Side-chain chemistry of a minibinder against 3-methyl-2-oxobutanoate dehydrogenase

This site on bacterial 3-methyl-2-oxobutanoate dehydrogenase posed the problem of covering a greasy surface bordered by charges. A helix rich in glycine and methionine lay beside an exposed tryptophan, with arginines, aspartates and a lysine nearby, all costly to strip of water without offering something in return.

The target sequence was: MRVVESINRALHDLMQADLRLVVMGEDVLDPYGGAFKVTKGLSTAYQDRVWTTPISEGGIVGMAAGMALKGRPVIVELMFGDFIALAADQIINHAAKFRWMYNDQVEVPIIIRAPMGGRRGYGPTHSQSLEKHFCGVPGLTVFATHEYADPGALLHRALASRSPHLIIENKVMYSRPVLGTAALPHPADSDIVILTYGGCVEHAVAAANKLAEEEEIATTVVAVEQLSPFPGEEVLSQVGQCSRVLVVEEGSPGWGFASECARALIGRVKHFSALAGPNHPIPSSREWEDDLLPGVNAIQAACIDLFKKG

The 63-residue starting binder was: MDYYEKYDEMYYLFGYLAELFLENGKKDPEARQEILKKAKEIAEKFDPEAAAVFLEFFEEKIR

Backbone model:
């Protein structure tokens, strides 16, 4: 089962189980089934509850938040997660705030799915990782899918919470097989822990395997699904007694996952390093994107440098 | 009134009408007509151009 199929199956199961659930987006109807085929078959099976609309991202999220304020679950697909900025007011100032504003008398079960990330050759406005701008927003949970867990199960967890969620889905990952957590490197005594999420997980795993084979460096890969609220207890538990940590993220440097990891690990590890995307826009070339975004070779090199520090 | 405050209210009101349609309007022709009337009032009150795609959505669902 591929990541896209895991999410699609979860959408079908959720709509079958909850007759109130509405799925909406810009181009989500059959036969198109969304830009990445995530909603394939859904409108054929649930015609009245799968809505396509040319409404802008702010309008879609705003309308969905209004429906969700009445307790109706709504899943919104943004065709290009890069344009989530057009919905930022509706997410931050409305959906995320409603429960508190209504003195816990309402639930706001809105889930926003946002495909993000590079390596598709889509250019500087369609290749971004913008999730960090929504982390730390009170009342909003931010998840990121990866193929070493069950992306469909993550969607089930988000909906069951009955609270606002942003789910980041790396575009390259949709075609990848779901491998499960047992496939993550987790040696008994690790020289290095890599903390990462989303589209970086596969590259971190490949680097960890090369480190074990070529350098005899034992590396654990920790792949988080929750970015915000920051999962501090999980991070500290998974790092354990390891004195060397590398954080890998795809977004631009600064103000992101690596900064929160550094804050959580102050005084607990001897050596900390981070890799991020470039401090400039992403070009329209898969080859250049592979050179600029954290990949296997860059992660392996950073781990070797980190190991030498003692 | 701030531009963003105006459109925030409009979007929320259309969300409320969508909820009314799902709960009542699919089965009740009088409820459908009342929802369409309210959608037109919202569009006129705030910004008919900005509301046009919402109004088209409701008109199609109510038909």
């Amino acid at each position: 089962m591929r990541v896209v199929e895991s999410i699609n199956r979860a959408l079908h199961d959720l709509m079958q189980a909850d007759l109130r659930l509405v799925v909406m987006g810009e181009d989500v109807l059959d036969p198109y089934g969304g830009a990445f085929k995530v909603t394939k078959g859904l409108s054929t099976a649930y015609q009245d509850r799968v809505w396509t609309t040319p409404i802008s991202e702010g309008g879609i999220v705003g309308m969905a938040a209004g429906m969700a304020l009445k307790g109706r679950p709504v899943i919104v697909e943004l065709m290009f997660g890069d344009f989530i900025a057009l919905a930022a007011d509706q997410i931050i100032n409305h959906a995320a705030k409603f429960r508190w504003m209504y003195n816990d008398q309402v639930e706001v079960p809105i889930i926003i799915r946002a495909p993000m990330g590079g390596r598709r050759g889509y250019g500087p406005t369609h290749s971004q990782s913008l999730e960090k701008h929504f982390c730390g927003v009170p009342g909003l949970t931010v998840f990121a899918t990866h193929e070493y867990a069950d992306p469909g199960a993550l969607l089930h967890r988000a909906l069951a919470s009955r609270s606002p969620h942003l789910i980041i889905e790396n575009k390259v990952m949709y075609s990848r097989p779901v491998l499960g957590t047992a496939a993550l490197p987790h040696p008994a005594d690790s020289d290095i822990v890599i903390l990462t999420y989303g589209g970086c997980v596969e590259h971190a795993v490949a680097a960890a395997n090369k480190l074990a084979e070529e350098e005899e460096i034992a590396t654990t890969v920790v792949a988080v699904e929750q970015l915000s609220p920051f999962p501090g207890e999980e991070v500290l538990s998974q790092v354990g007694q390891c004195s060397r940590v590398l954080v890998v993220e795809e977004g631009s440097p600064g103000w992101g996952f690596a900064s929160e990891c550094a804050r959580a690990l102050i005084g607990r590890v001897k050596h900390f390093s981070a890799l991020a995307g470039p401090n400039h826009p992403i070009p329209s070339s898969r080859e250049w994107e592979d050179d600029l975004l954290p990949g296997v070779n860059a992660i392996q090199a950073a781990c070797i440098d980190l190991f030498k520090k003692g | 009134m701030d531009y963003y405050e105006k459109y925030d209210e409009m979007y929320y009101l259309f969300g409320y009408l969508a909820e009314l349609f799902l709960e009542n309007g699919k089965k009740d022709p009088e409820a459908r007509q009342e929802i369409l009337k309210k959608a037109k009032e919202i569009a006129e009150k705030f910004d008919p151009e900005a509301a046009a795609v919402f109004l088209e959505f409701f008109e199609e669902k109510i038909r």

Every structure and binding outcome described here was predicted by computer, and none was measured.

The binder initially engaged through its first and third helices. In the first, Tyr11 lay against target Gly58, Gly59, Gly62 and Gln90, while Glu19 and Glu23 paired with target Arg20 and Arg72. In the third, Phe54 and Phe57 covered target Met63. Each variant was made from the best design so far, the parent sequence, and compared with it. All substitutions were in the binder.

The first variant, p.Glu23Trp, scored below the parent sequence. It replaced the carboxylate bridging target Arg20 and Arg72 with a large neutral ring, and the binder could no longer be placed reliably. A bulky hydrophobic group probably suited this charged edge poorly.

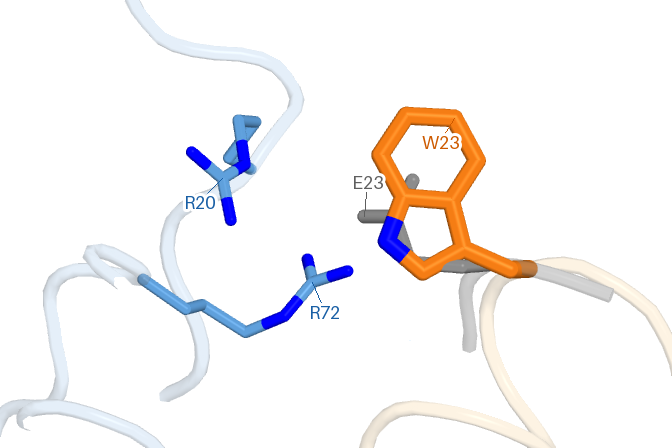
The p.Glu23Trp substitution beside target Arg20 and Arg72, with the old side chain gray, the new one orange and target residues blue. Dashes in these pictures mark polar contacts in a single prediction; the text follows the consensus of the predictions, so the two can differ.

With p.Asp8His, p.Leu22Met, p.Glu23Tyr and p.Val53Phe together, computed binding went down. Binder Asp8 had hydrogen-bonded to target Gln90 and His94, Leu22 had rested on target Trp51 and Arg72, and Val53 on target Pro54 and Ile55. The new arrangement was uncertain. Another aromatic at position 23 was a plausible culprit, though not separable from its companions.

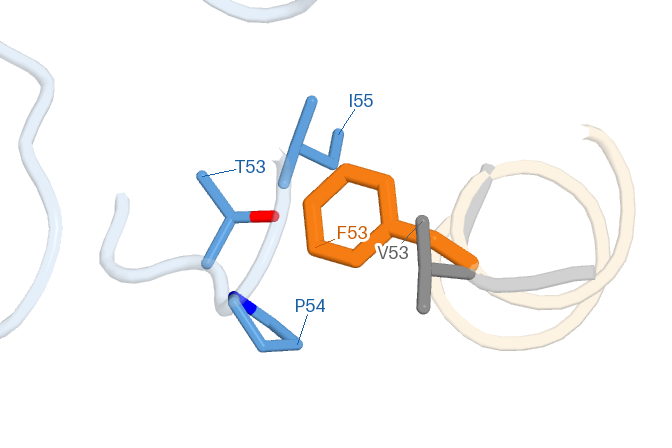
The p.Val53Phe substitution, laid onto the parent's pose, with target Thr53, Pro54 and Ile55.

The combination of p.Tyr16Ala, p.Leu22Ile, p.Glu23Tyr and p.Lys61Arg was expected to be a weaker binder. It removed the ring lying against target Lys70, altered two side chains touching target Trp51, and again made position 23 aromatic. No dependable binding geometry emerged to show which mattered.

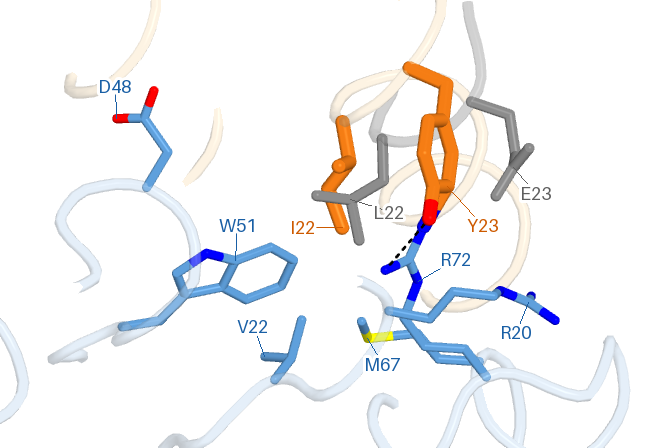
The p.Leu22Ile and p.Glu23Tyr substitutions near target Arg20, Trp51, Met67 and Arg72.

On its own, p.Phe14Glu in the first helix lowered computed binding. The phenylalanine had only grazed target Met63, yet its replacement left the docking unresolved. So little lost contact explained the result poorly; the cost of putting a charge beside a nonpolar patch seemed likelier.

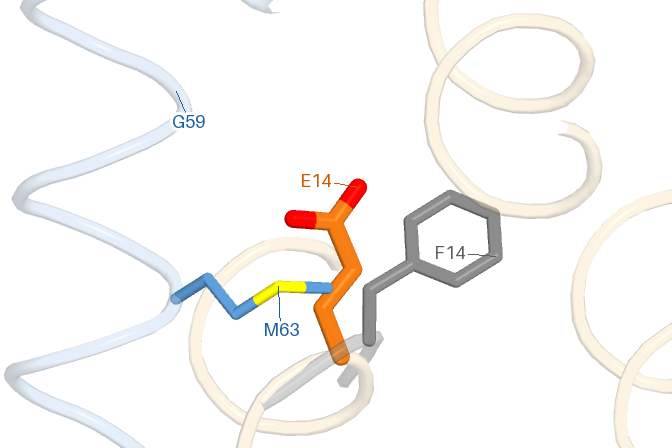
The p.Phe14Glu substitution with target Gly59 and Met63.

A variant carrying p.Phe14Trp, p.Glu19Pro, p.Glu23Leu and p.Phe57Tyr scored below the parent sequence. Both glutamates facing target Arg20 and Arg72 were gone, and the ring that had covered target Trp51 and Met63 acquired a hydroxyl. Proline may also have distorted the first helix, but the model was too uncertain to assign a cause.

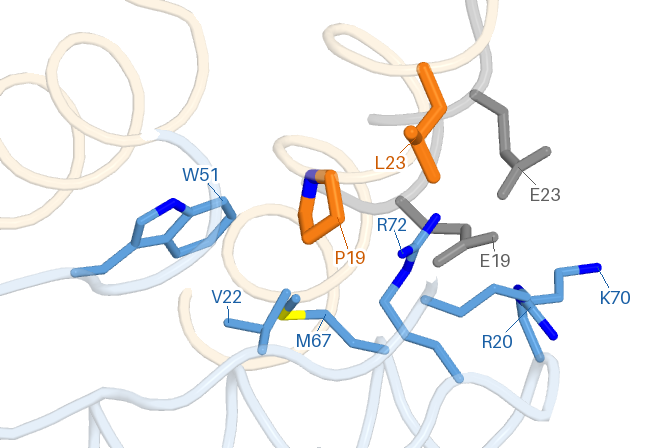
The p.Glu19Pro and p.Glu23Leu substitutions, superimposed on the parent's pose, near target Arg20, Lys70 and Arg72.

Computed binding also fell with p.Tyr11Leu and p.Phe14Trp, and no trustworthy placement was found. Glycines leave a helix backbone exposed, so the flat ring of binder Tyr11 may have fitted target Gly58, Gly59 and Gly62 better than branched leucine could. Crowding by the tryptophan near target Met63 was equally possible.

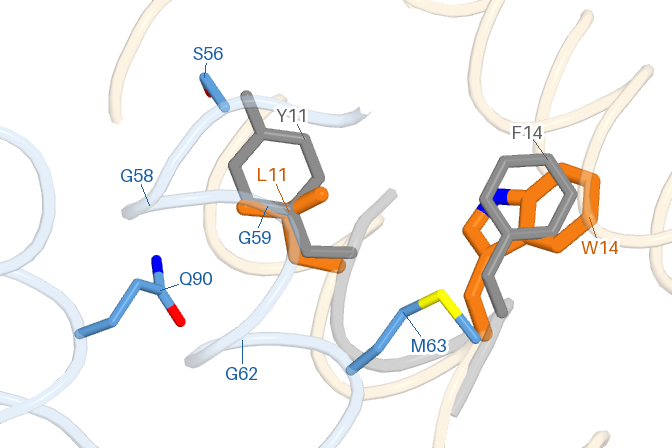
The p.Tyr11Leu and p.Phe14Trp substitutions with target Gly58, Gly59, Gly62, Met63 and Gln90.

The set p.Asp8Glu, p.Glu23Arg, p.Lys26Leu and p.Phe54Leu scored about level with the parent sequence, which was retained. Binder Glu8 made no lasting contact, Arg23 merely brushed target Arg72, and Leu26, in a loop, gave up the lysine's salt bridge to target Asp48. Leu54 kept target Ile55 but lost Gly59 and Met63, and binder Glu19 parted from target Arg20. The contacts did not explain why these losses were tolerated, but the result suggested that the salt bridges at position 23 were dispensable.

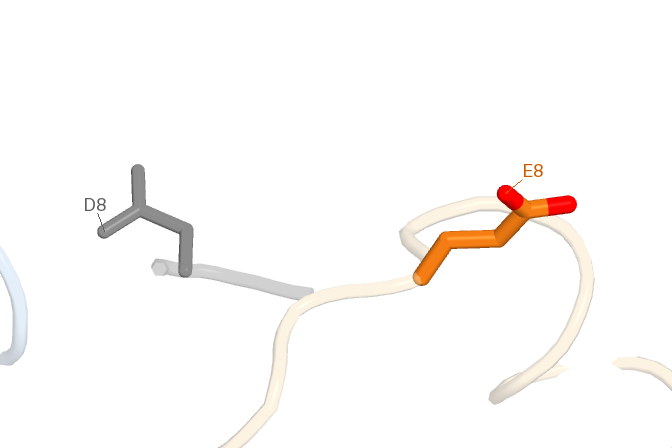
The p.Asp8Glu substitution, with the old binder laid onto the new pose and no target residue near enough to draw.

Together, p.Tyr11His, p.Tyr12His, p.Gly15Trp and p.Phe54Lys gave what was expected to be a weaker binder. The tyrosines had covered the target's glycine patch and Phe98, while binder Gly15 had sat just against target Met63, Gly66 and Met67. Tryptophan probably lacked room there, and Lys54 brought charge to a hydrophobic contact, although the binder's position was too doubtful to confirm either idea.

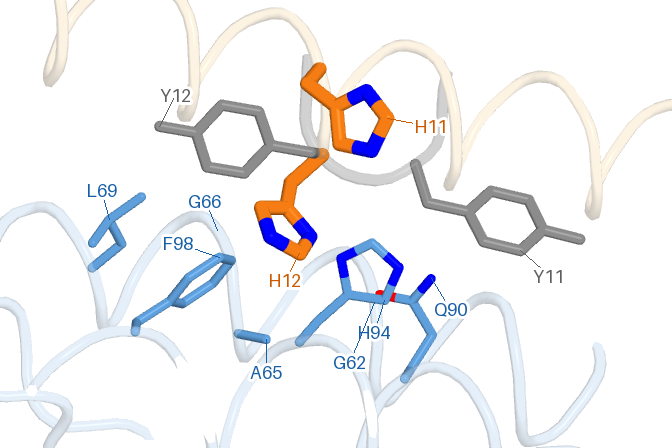
The p.Tyr11His and p.Tyr12His substitutions near target Gly62, Gln90, His94 and Phe98.

The single substitution p.Phe57Gly sent computed binding down. It deleted the side chain covering target Trp51 and Met63, leaving no well-defined complex. Both lost hydrophobic burial and a more flexible third helix could have contributed.

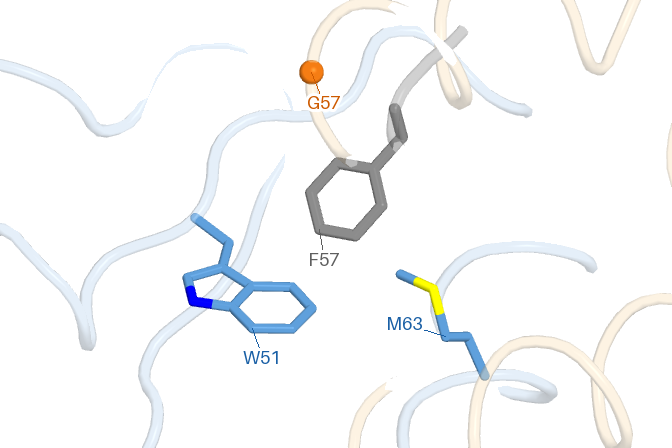
The p.Phe57Gly substitution with target Trp51 and Met63.

Next, p.Val53Ala scored above the parent sequence and was carried forward. Valine had touched target Pro54 and Ile55, whereas alanine touched only Ile55. Binder Phe57 now reached Ile55 too, while Glu19 stopped packing against target Arg72. The change may have let the third helix settle differently, without implying that small size was required.

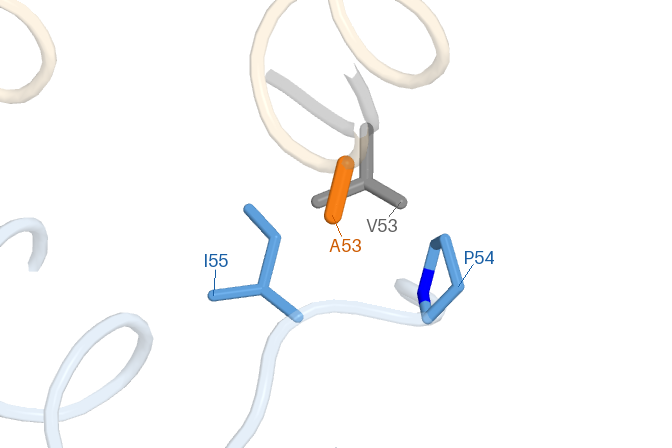
The p.Val53Ala substitution beside target Pro54 and Ile55.

On that background, p.Tyr16Phe raised computed binding and was kept. Tyrosine had leaned on target Lys70 alone, but phenylalanine also met Gly66 and Leu69. Removing the hydroxyl apparently let the ring lie more fully on this nonpolar stretch. Elsewhere, binder Glu19 recovered its packing against target Arg72, while Tyr12 lost its contact with target Gly62 and its hydrogen bond to His94.

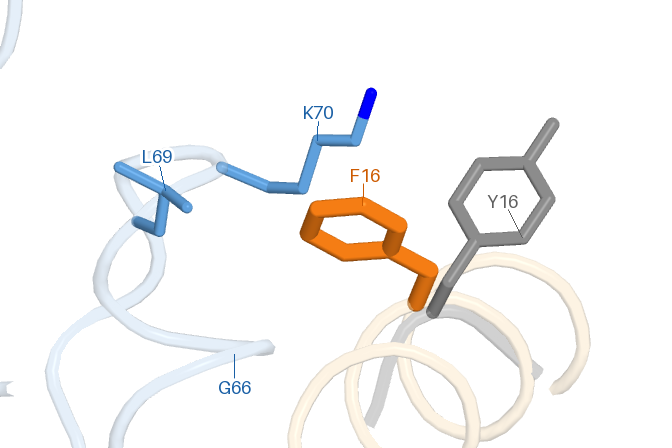
The p.Tyr16Phe substitution with target Gly66, Leu69 and Lys70.

The variant adding p.Phe21Tyr, p.Lys26Val, p.Ala50Glu and p.Phe57Met was expected to be a stronger binder and became the parent sequence. Binder Tyr21 settled against target Trp51, which phenylalanine had only skimmed. Val26 still touched target Asp48, without the salt bridge, and Glu50 hydrogen-bonded to target Ser56 where alanine had made no regular contact. Flexible Met57 kept target Trp51, Thr53 and Met63, exchanging Ile55 for Pro54.

Their neighbors shifted too. Binder Tyr12 regained its hydrogen bond to target His94, Phe14 closed onto target Met63, and Ala53 moved from target Ile55 to Pro54. Binder Tyr11 and Leu22 lost contact with target Gln90 and Trp51, respectively. The new polar contact and the repacking were both plausible contributors, but no single substitution could be credited.

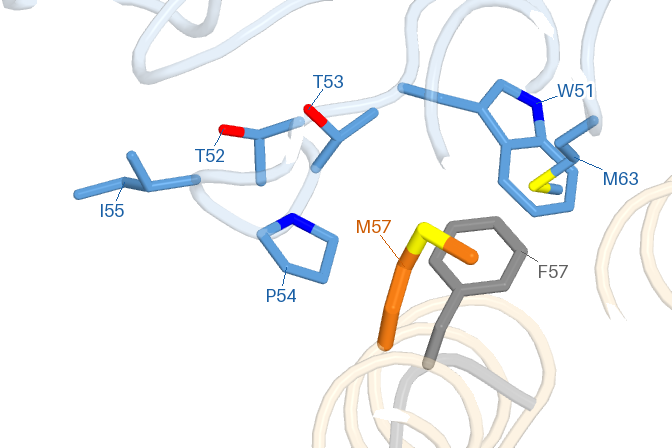
The p.Phe57Met substitution among target Trp51, Thr53, Pro54, Ile55 and Met63.

With p.Asp8Thr and p.Ala53Met, computed binding went up, and both were retained. Binder Asp8 had sat close to the like charge of target Asp89. Neutral threonine kept the hydrogen bond to target Gln90 and the packing against His94, though not the hydrogen bond to that histidine. Binder Met53 touched target Pro54 as alanine had, and Phe58 lost contact with target Met63. Relief of repulsion was an attractive explanation, but the methionine might have helped as well.

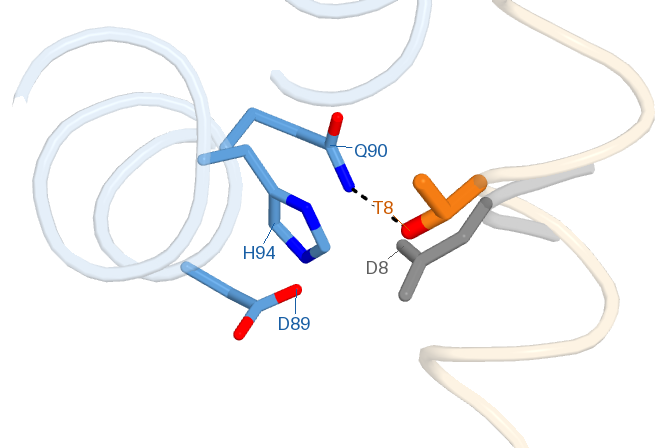
The p.Asp8Thr substitution with target Asp89, Gln90 and His94.

The substitution p.Glu9Gln left computed binding essentially unchanged and was not adopted. Neither side chain at this first-helix position engaged the target consistently, which probably explained the indifference, although binder Tyr11 regained contact with target Gln90.

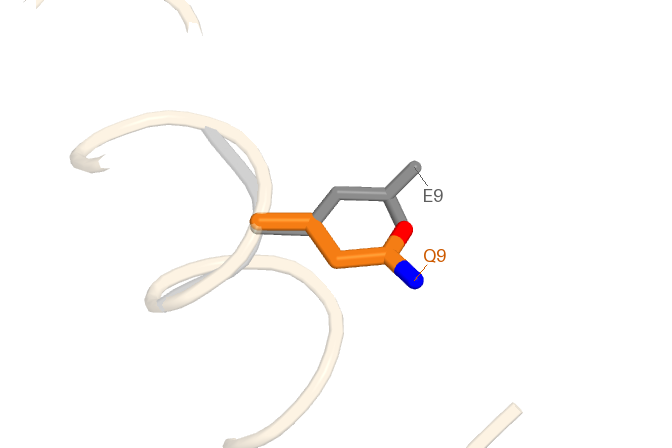
The p.Glu9Gln substitution, with no target residue close enough to be shown.

The best design therefore carried p.Asp8Thr, p.Tyr16Phe, p.Phe21Tyr, p.Lys26Val, p.Ala50Glu, p.Val53Met and p.Phe57Met. It scored far above the starting binder, and its interface was predicted with confidence.

Its sequence was: MDYYEKYTEMYYLFGFLAELYLENGVKDPEARQEILKKAKEIAEKFDPEEAAMFLEMFEEKIR

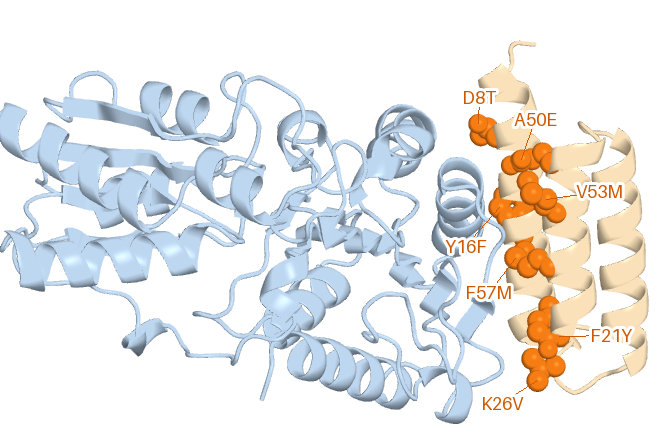
The whole final complex, with the target pale blue, the binder pale orange and side chains that differ from the start as orange spheres.

Overall, the predictions favored a first helix presenting aromatic rings to the target's glycine-rich helix: Tyr11 and Tyr12 around Gly62, Phe14 on Met63, and Phe16 across Gly66, Leu69 and Lys70, with small Gly15 and Ala18 among them. On the third helix they favored hydrophobic side chains at binder positions 53, 54 and 57, covering target Pro54 and Met63, while binder Tyr21, Phe58 and Lys61 gathered around target Trp51. At the margins, the preferred design had neutral, polar Thr8 near target Asp89, Glu50 beside target Ser56, and Glu19 and Glu23 facing the target arginines, although arginine at 23 was tolerated in one combination. Only Phe16 and the intermediate Ala53 were shown to help individually. The predictions most directly disfavored a negative charge at binder position 14, tryptophan at 23 and loss of the side chain at 57. Proline at 19, bulk at 15, lysine at 54 and replacement of Tyr11 also looked worth avoiding, though that evidence came only from combined substitutions.